The target is a Bacillaceae protein annotated as a group-specific protein, possibly one domain of it. Its site is a group of helices edged by loops, with several glycines among hydrophobic and polar side chains.

Target sequence: MKFYIASSLSNKEQVRYLASRLEEKGFLHTYDWTKNENVNTLEKLAAIGEAEKAAVMDANFFILVLPGGFGSHTELGMAIGSGKRIYIYSASNEPFNPEKTTTFYHIDGISKFVGDFDQFVGHIIKMELAYNA

The starting design, a 71-residue minibinder: GGGDDDDSERARRARQLRILLQFIAFDMAMADEEMRENKGDEELQRYLRAAMKWLQRFYREVLRELEELEN

Folding the sequences together gives this model.
């Protein structure tokens, strides 16, 4: 089973940790954007965008570690539109406040997790191992 | 006869593509706002302009797919 992680550059350590934990369990990372460096031309940006688009489509499950960066919501939309299993993490309830205009996270079939990041990692591993059993 | 499953599948995909258009539009609006708020950061401006071009192209691709399903 393959996974893609959407987030922001500020969350690189969390993304790398989550990916490492999933890879230890035999899951395949479709594209590791945390390894991208010196993205400073239109050609490089376009190639990365196409690789990320393909990687989301190739994944069996999609993970969004909030706060997300630019393009992360487009990737979430692609995951929803392709029927992927979706996991969204936040350290707090703030992004899920029903008074905010960004209510996309409340679409049916999205697994939302608030709290400890290690518990989120364990939760995904448990759910995906059971799903594949 | 079983053509009804194909029509339901096309309708589902069309709804999913319409949702995707909304997400793309959201990211384009956020990029545009960030460009206005950070006019002095030339590296960020270059990145956001390239991201906007990519999003606009993708938006048009999705629109074309949607038209093929619904026309």
């Amino acid at each position: 089973m393959k996974f893609y992680i959407a987030s922001s550059l500020s969350n690189k350590e969390q993304v790398r940790y989550l990916a490492s934990r999933l890879e230890e369990k035999g899951f395949l990372h479709t594209y590791d954007w945390t390894k991208n460096e010196n993205v400073n031309t239109l050609e490089k940006l376009a190639a990365i965008g196409e690789a990320e688009k393909a990687a989301v489509m190739d994944a069996n499950f999609f993970i969004l570690v909030l706060p997300g960066g630019f393009g992360s919501h487009t990737e979430l939309g692609m995951a929803i539109g392709s029927g992927k299993r979706i996991y969204i993490y936040s350290a707090s309830n703030e992004p899920f406040n029903p008074e905010k205009t960004t209510t996309f996270y409340h679409i049916d079939g999205i697994s939302k997790f608030v709290g400890d990041f290690d518990q989120f990692v364990g939760h995904i591993i448990k759910m995906e191992l059971a799903y594949n059993a | 006869g079983g053509g009804d499953d194909d029509d339901s599948e096309r309708a589902r995909r069309a709804r999913q593509l319409r949702i995707l258009l909304q997400f793309i539009a959201f990211d384009m609006a956020m990029a545009d706002e960030e460009m206005r708020e950070n006019k002095g950061d030339e590296e960020l401006q270059r990145y956001l302009r390239a991201a906007m071009k990519w999003l606009q192209r993708f938006y048009r691709e999705v629109l074309r797919e949607l038209e093929e399903l619904e026309n």

The binder's first helix lies along the target stretch from Phe70 to Gly81 and reaches target Phe104. Its second helix faces the stretch from Leu42 to Lys53. All structures and outcomes here are computed, and none has been confirmed by experiment. Every substitution is in the binder, and each candidate is built from and compared with the incumbent, the best design so far.

The first candidate changes arginine 46 to lysine and lysine 53 to aspartate, and is predicted to be neutral. Both second-helix residues originally only graze the target, at Asn40 and Leu42 respectively, and neither replacement holds a steady contact. Binder Phe26 also loses touch with target Thr102. These contacts appear to contribute little, and the starting design remains the incumbent.

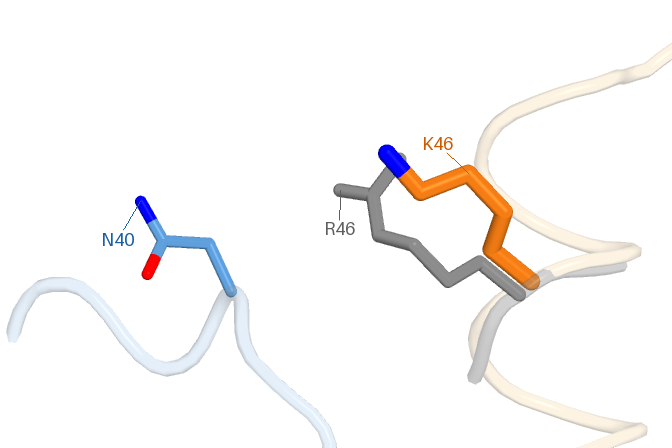
Arginine 46 to lysine beside target Asn40, with the old side chain in gray, the new one in orange and the target in blue. The close-ups each come from a single predicted structure, whose polar contacts are dashed; the description keeps to bonds found in a majority of the models.

Changing alanine 31 to valine, alanine 50 to leucine and tryptophan 54 to tyrosine gives a predicted gain. In the first helix, Val31 keeps the contact with target Phe70. In the second, Leu50 gives up target Leu45 but spans Asn40, Thr41 and Leu42. Tyr54 still lies over target Ala46 and Gly49, adds Leu45, and hydrogen bonds to Glu50 and Lys53, which suits a ring with a polar tip. These additions seem to outweigh the costs: binder Tyr47 leaves target Leu45, and binder Glu61 loses its salt bridge to target Lys53 and sits near the like-charged Glu50. No single substitution can be credited, and all three are carried forward.

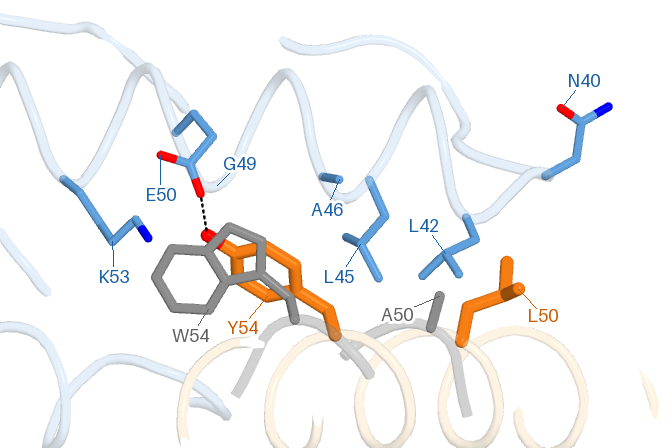
Tryptophan 54 to tyrosine and alanine 50 to leucine, with target Asn40, Leu42, Leu45, Ala46, Gly49, Glu50 and Lys53.

Glutamine 16 to methionine with isoleucine 24 to tyrosine, both in the first helix, is predicted to be strongly deleterious. The complex can no longer be modelled with confidence. In the incumbent, Gln16 hydrogen bonds to the backbone of target Gly81, which methionine cannot replicate, and Ile24 rests against target Thr74, where tyrosine may be too bulky. Either could be responsible, and both are dropped.

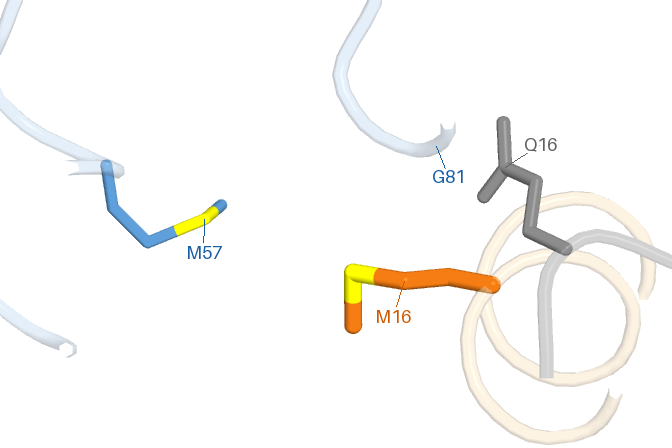
Glutamine 16 to methionine, with target Met57 and Gly81.

Alanine 51 to methionine, on its own, is predicted to be beneficial. The alanine in the second helix hardly reaches target Leu45, whereas methionine packs against both Leu45 and Phe70, and binder Met30 also settles onto Phe70. The long, flexible side chain probably fills a hydrophobic gap. Binder Tyr54 loses its hydrogen bond to target Glu50, so that bond seems dispensable. This candidate becomes the incumbent.

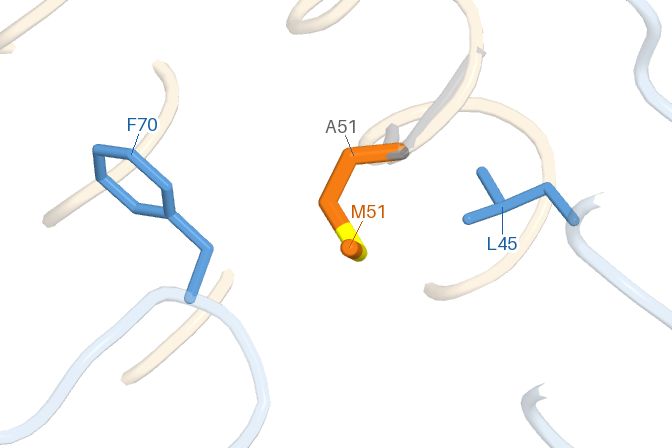
Alanine 51 to methionine, with target Leu45 and Phe70.

One helical turn along, leucine 55 to phenylalanine is predicted to be neutral. The leucine only brushes target Thr74, while the ring lies against Phe70 and Gly71. The contacts do not explain why this extra packing brings no benefit, and Leu55 stays.

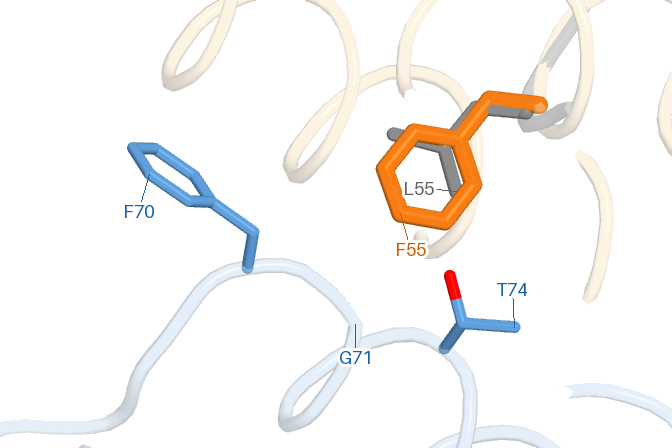
Leucine 55 to phenylalanine, with target Phe70, Gly71 and Thr74.

Methionine 30 to phenylalanine with lysine 53 to threonine yields a predicted gain. Phe30, in the first helix, keeps target Phe70 and extends to Gly69, plausibly because a flat ring fits well over a glycine's exposed backbone. Thr53 touches target Leu42, as the lysine does in the incumbent. Binder Tyr47 also gains a contact with target Phe70, and binder Tyr54 recovers its bond to target Glu50. The two contributions cannot be separated, and both substitutions are kept.

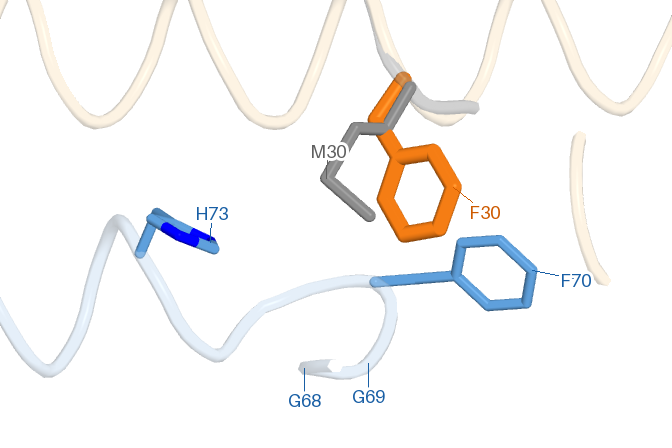
Methionine 30 to phenylalanine, with target Gly68, Gly69, Phe70 and His73.

A large predicted loss follows from phenylalanine 23 to glutamine. This ring in the middle of the first helix sits among target His73, Leu76, Gly77, Ile80 and Phe104. Glutamine retains His73, Gly77 and Phe104 but loses the aliphatic Leu76 and Ile80, and binder Tyr54 again loses its bond to target Glu50. A smaller, polar side chain probably leaves this hydrophobic pocket underfilled, and the incumbent stands.

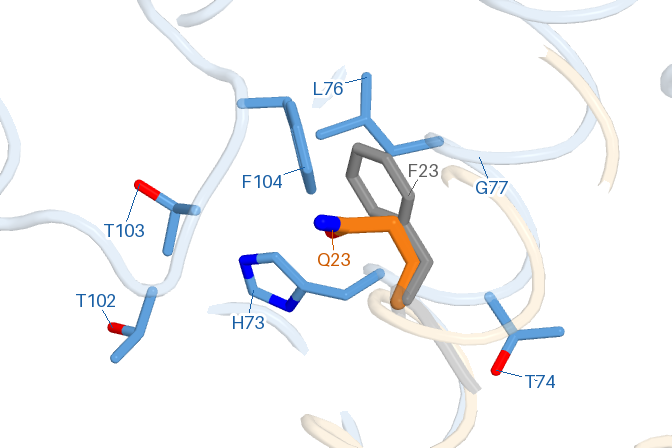
Phenylalanine 23 to glutamine, with target residues including His73, Leu76, Gly77 and Phe104.

Phenylalanine 23 to tyrosine is predicted to be deleterious, though less severely. Tyrosine keeps all the ring's partners, reaches target Ile107 and hydrogen bonds to the backbone of Phe104, while binder Asp27 gains a hydrogen bond to target His73. The contacts alone do not account for the loss. Burying a hydroxyl may cost more than its bond repays, which would fit a pocket that disfavors the polarity of both replacements. Phe23 is retained.

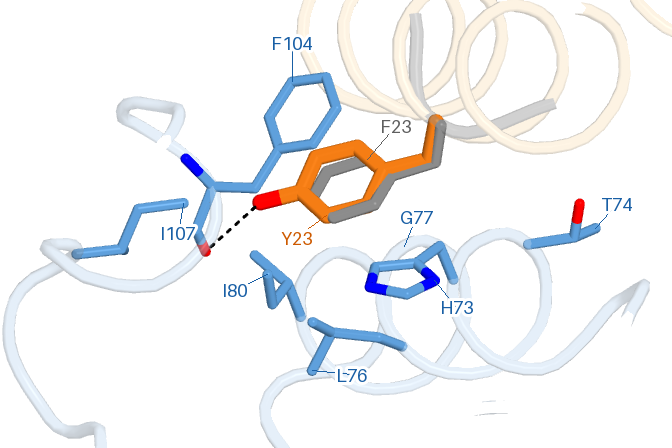
Phenylalanine 23 to tyrosine, with target His73, Thr74, Leu76, Gly77, Ile80, Phe104 and Ile107.

Aspartate 27 to proline with leucine 48 to lysine is predicted to be strongly deleterious, leaving no reliable model of the complex. In the incumbent, Asp27 hydrogen bonds to the backbone of target His73 and Thr74 and to the Thr74 side chain, as suits a carboxylate near the start of a target helix. Proline cannot make these bonds and may distort the binder's first helix. In the second helix, lysine puts a charge where Leu48 meets target Phe70. Either change could do the damage, and neither is kept.

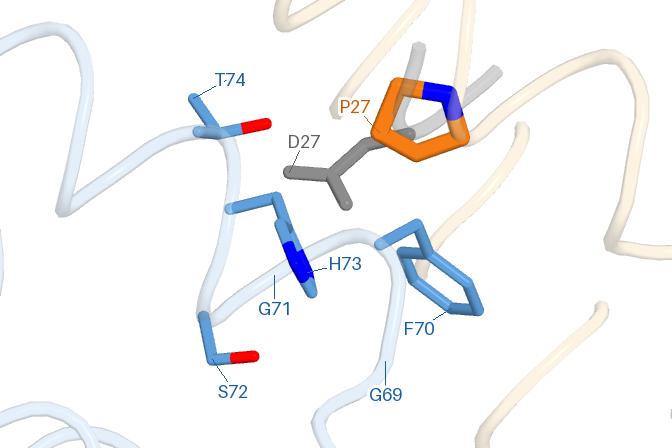
Aspartate 27 to proline, with the target stretch from Gly69 to Thr74.

The next candidate combines phenylalanine 30 to isoleucine, valine 31 to proline and leucine 48 to tyrosine, for a large predicted loss. Ile30 loses target Gly69 and Phe70 and merely skims His73. Pro31 and Tyr48 still touch Phe70, but binder Glu34 and Tyr47 move off it. New contacts from binder Asp27, Tyr47 and Leu55 do not compensate. The packing around target Phe70 seems to be disturbed, perhaps along with the first helix itself, though no one substitution can be blamed. The incumbent is unchanged.

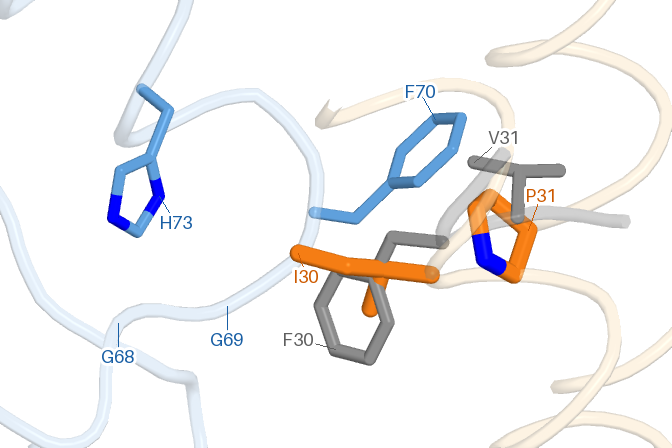
Phenylalanine 30 to isoleucine and valine 31 to proline, with target Gly68, Gly69, Phe70 and His73.

Phenylalanine 30 to histidine, glutamate 34 to arginine and leucine 50 to glutamate together are predicted to be strongly deleterious. His30 holds target Phe70 but loses Gly69, and Arg34 touches Phe70 as the glutamate does. Binder Glu50 keeps only target Leu42, giving up Asn40 and Thr41. Binder Asp27 adds a backbone hydrogen bond to target Gly71, while binder Tyr54 loses its bond to target Glu50. Thinner, more polar coverage of both target loops is a plausible cause, and all three are discarded.

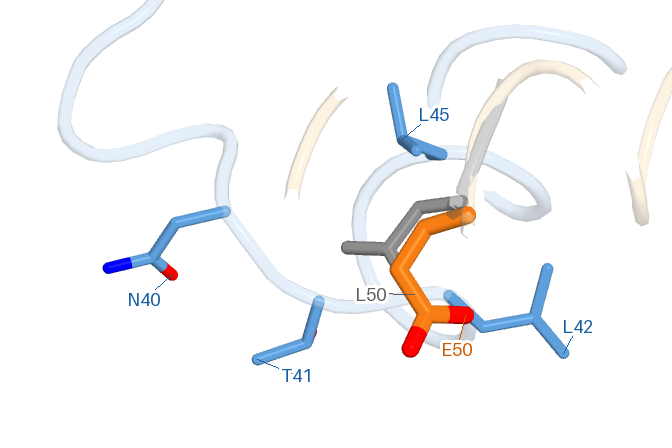
Leucine 50 to glutamate, with target Asn40, Thr41, Leu42 and Leu45.

Reverting methionine 51 to alanine produces a large predicted loss. The short side chain loses target Phe70 and scarcely meets Leu45. Having now been tested alone in both directions, the methionine has good support as a bridge between these two hydrophobic residues, and it stays.

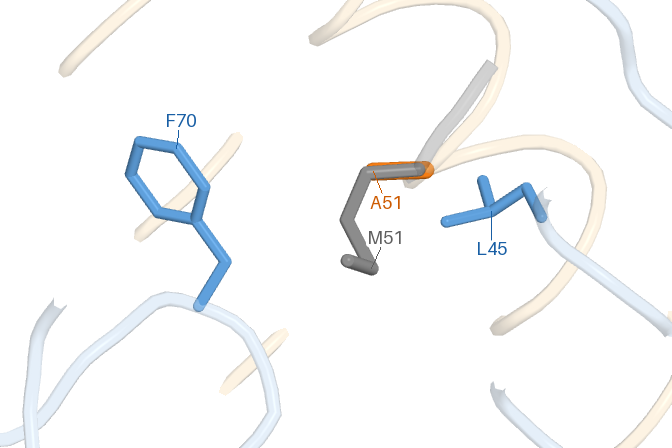
Methionine 51 to alanine, with target Leu45 and Phe70.

Glutamine 22 to proline is predicted to be beneficial. The glutamine has no stable contact, whereas proline packs against target Phe104. Nearby, binder Ile19 reaches target Gly81 and binder Leu20 reaches target Thr74, although binder Phe58 leaves target Met78. Proline usually strains a helix, but here a small bend may seat the first helix more closely. This candidate becomes the incumbent.

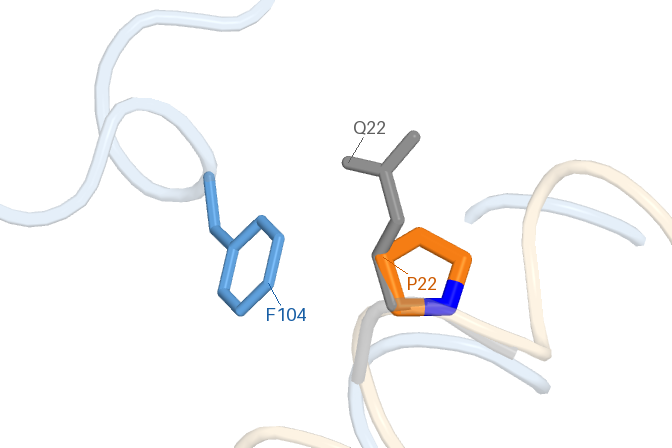
Glutamine 22 to proline, with target Phe104.

Aspartate 32 to arginine is predicted to be neutral. Neither side chain at this first-helix position engages the target, which probably explains why reversing the charge matters so little. Asp32 stays.

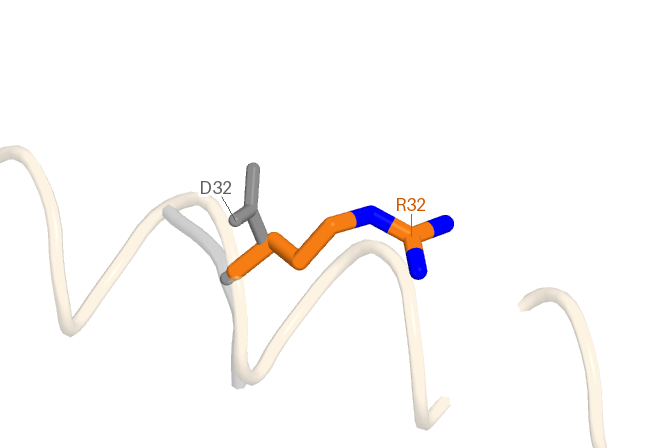
Aspartate 32 to arginine, with no target residue close enough to draw.

Glutamate 9 to alanine brings no predicted gain or loss. The position lies early in the first helix and makes no lasting target contact with either residue, so the incumbent is retained.

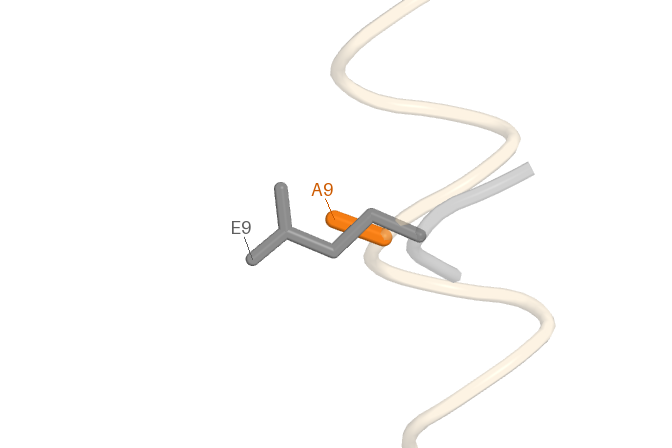
Glutamate 9 to alanine, with no target residue within drawing range.

Leucine 55 to phenylalanine, tried on the current incumbent, is again predicted to be neutral. The ring trades the leucine's faint contacts with target Phe70 and Thr74 for packing on Gly71. Binder Asp27 gains a hydrogen bond to the Gly71 backbone but loses touch with Phe70, and binder Tyr54 loses its bond to target Glu50. The position appears to tolerate extra bulk without profiting from it, and leucine stays.

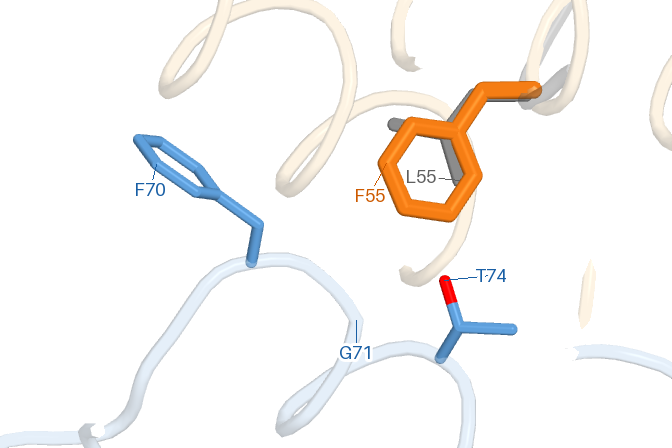
Leucine 55 to phenylalanine, beside target Phe70, Gly71 and Thr74.

The best design is therefore the incumbent established by glutamine 22 to proline. It also carries Phe30, Val31, Leu50, Met51, Thr53 and Tyr54, has a confidently modelled interface, and represents a large predicted gain over the start.

Its sequence is: GGGDDDDSERARRARQLRILLPFIAFDMAFVDEEMRENKGDEELQRYLRLMMTYLQRFYREVLRELEELEN

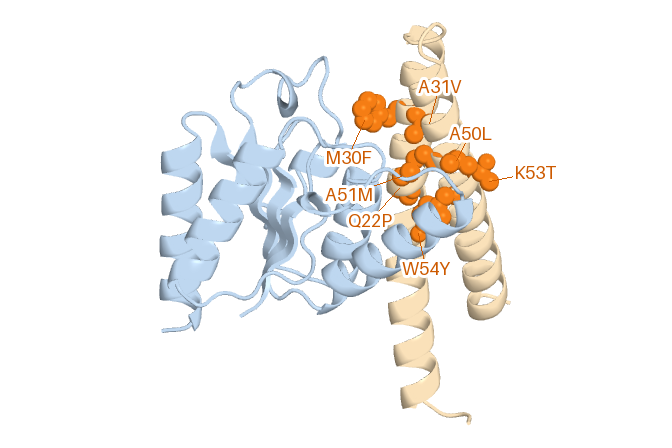
The whole final complex, with the target in pale blue, the binder in pale orange and the side chains that differ from the start as orange spheres.

For this target, the predictions most clearly favor two hydrophobic anchors on the binder: phenylalanine at 23, in the pocket lined by target His73, Leu76, Gly77, Ile80 and Phe104, and a long nonpolar side chain such as methionine at 51, between target Leu45 and Phe70. They also favor proline at 22, against target Phe104. Evidence from combined substitutions, which is less certain, supports phenylalanine at 30 with Val31 and Leu48 around target Phe70, leucine at 50 over the Asn40 loop, and tyrosine at 54 near target Glu50 and Lys53. On similarly indirect evidence, binder Asp27 and Gln16 are worth keeping for their hydrogen bonds to the target backbone.

The predictions disfavor polar groups at binder position 23, even a single hydroxyl, and a short side chain at 51. Proline at 27 or 31, tyrosine at 24 and a charge at 48 or 50 appear only in combinations with large predicted losses and call for caution. The changes tried at 9, 32, 46 and 55 offer no predicted benefit, and added contacts alone do not guarantee one.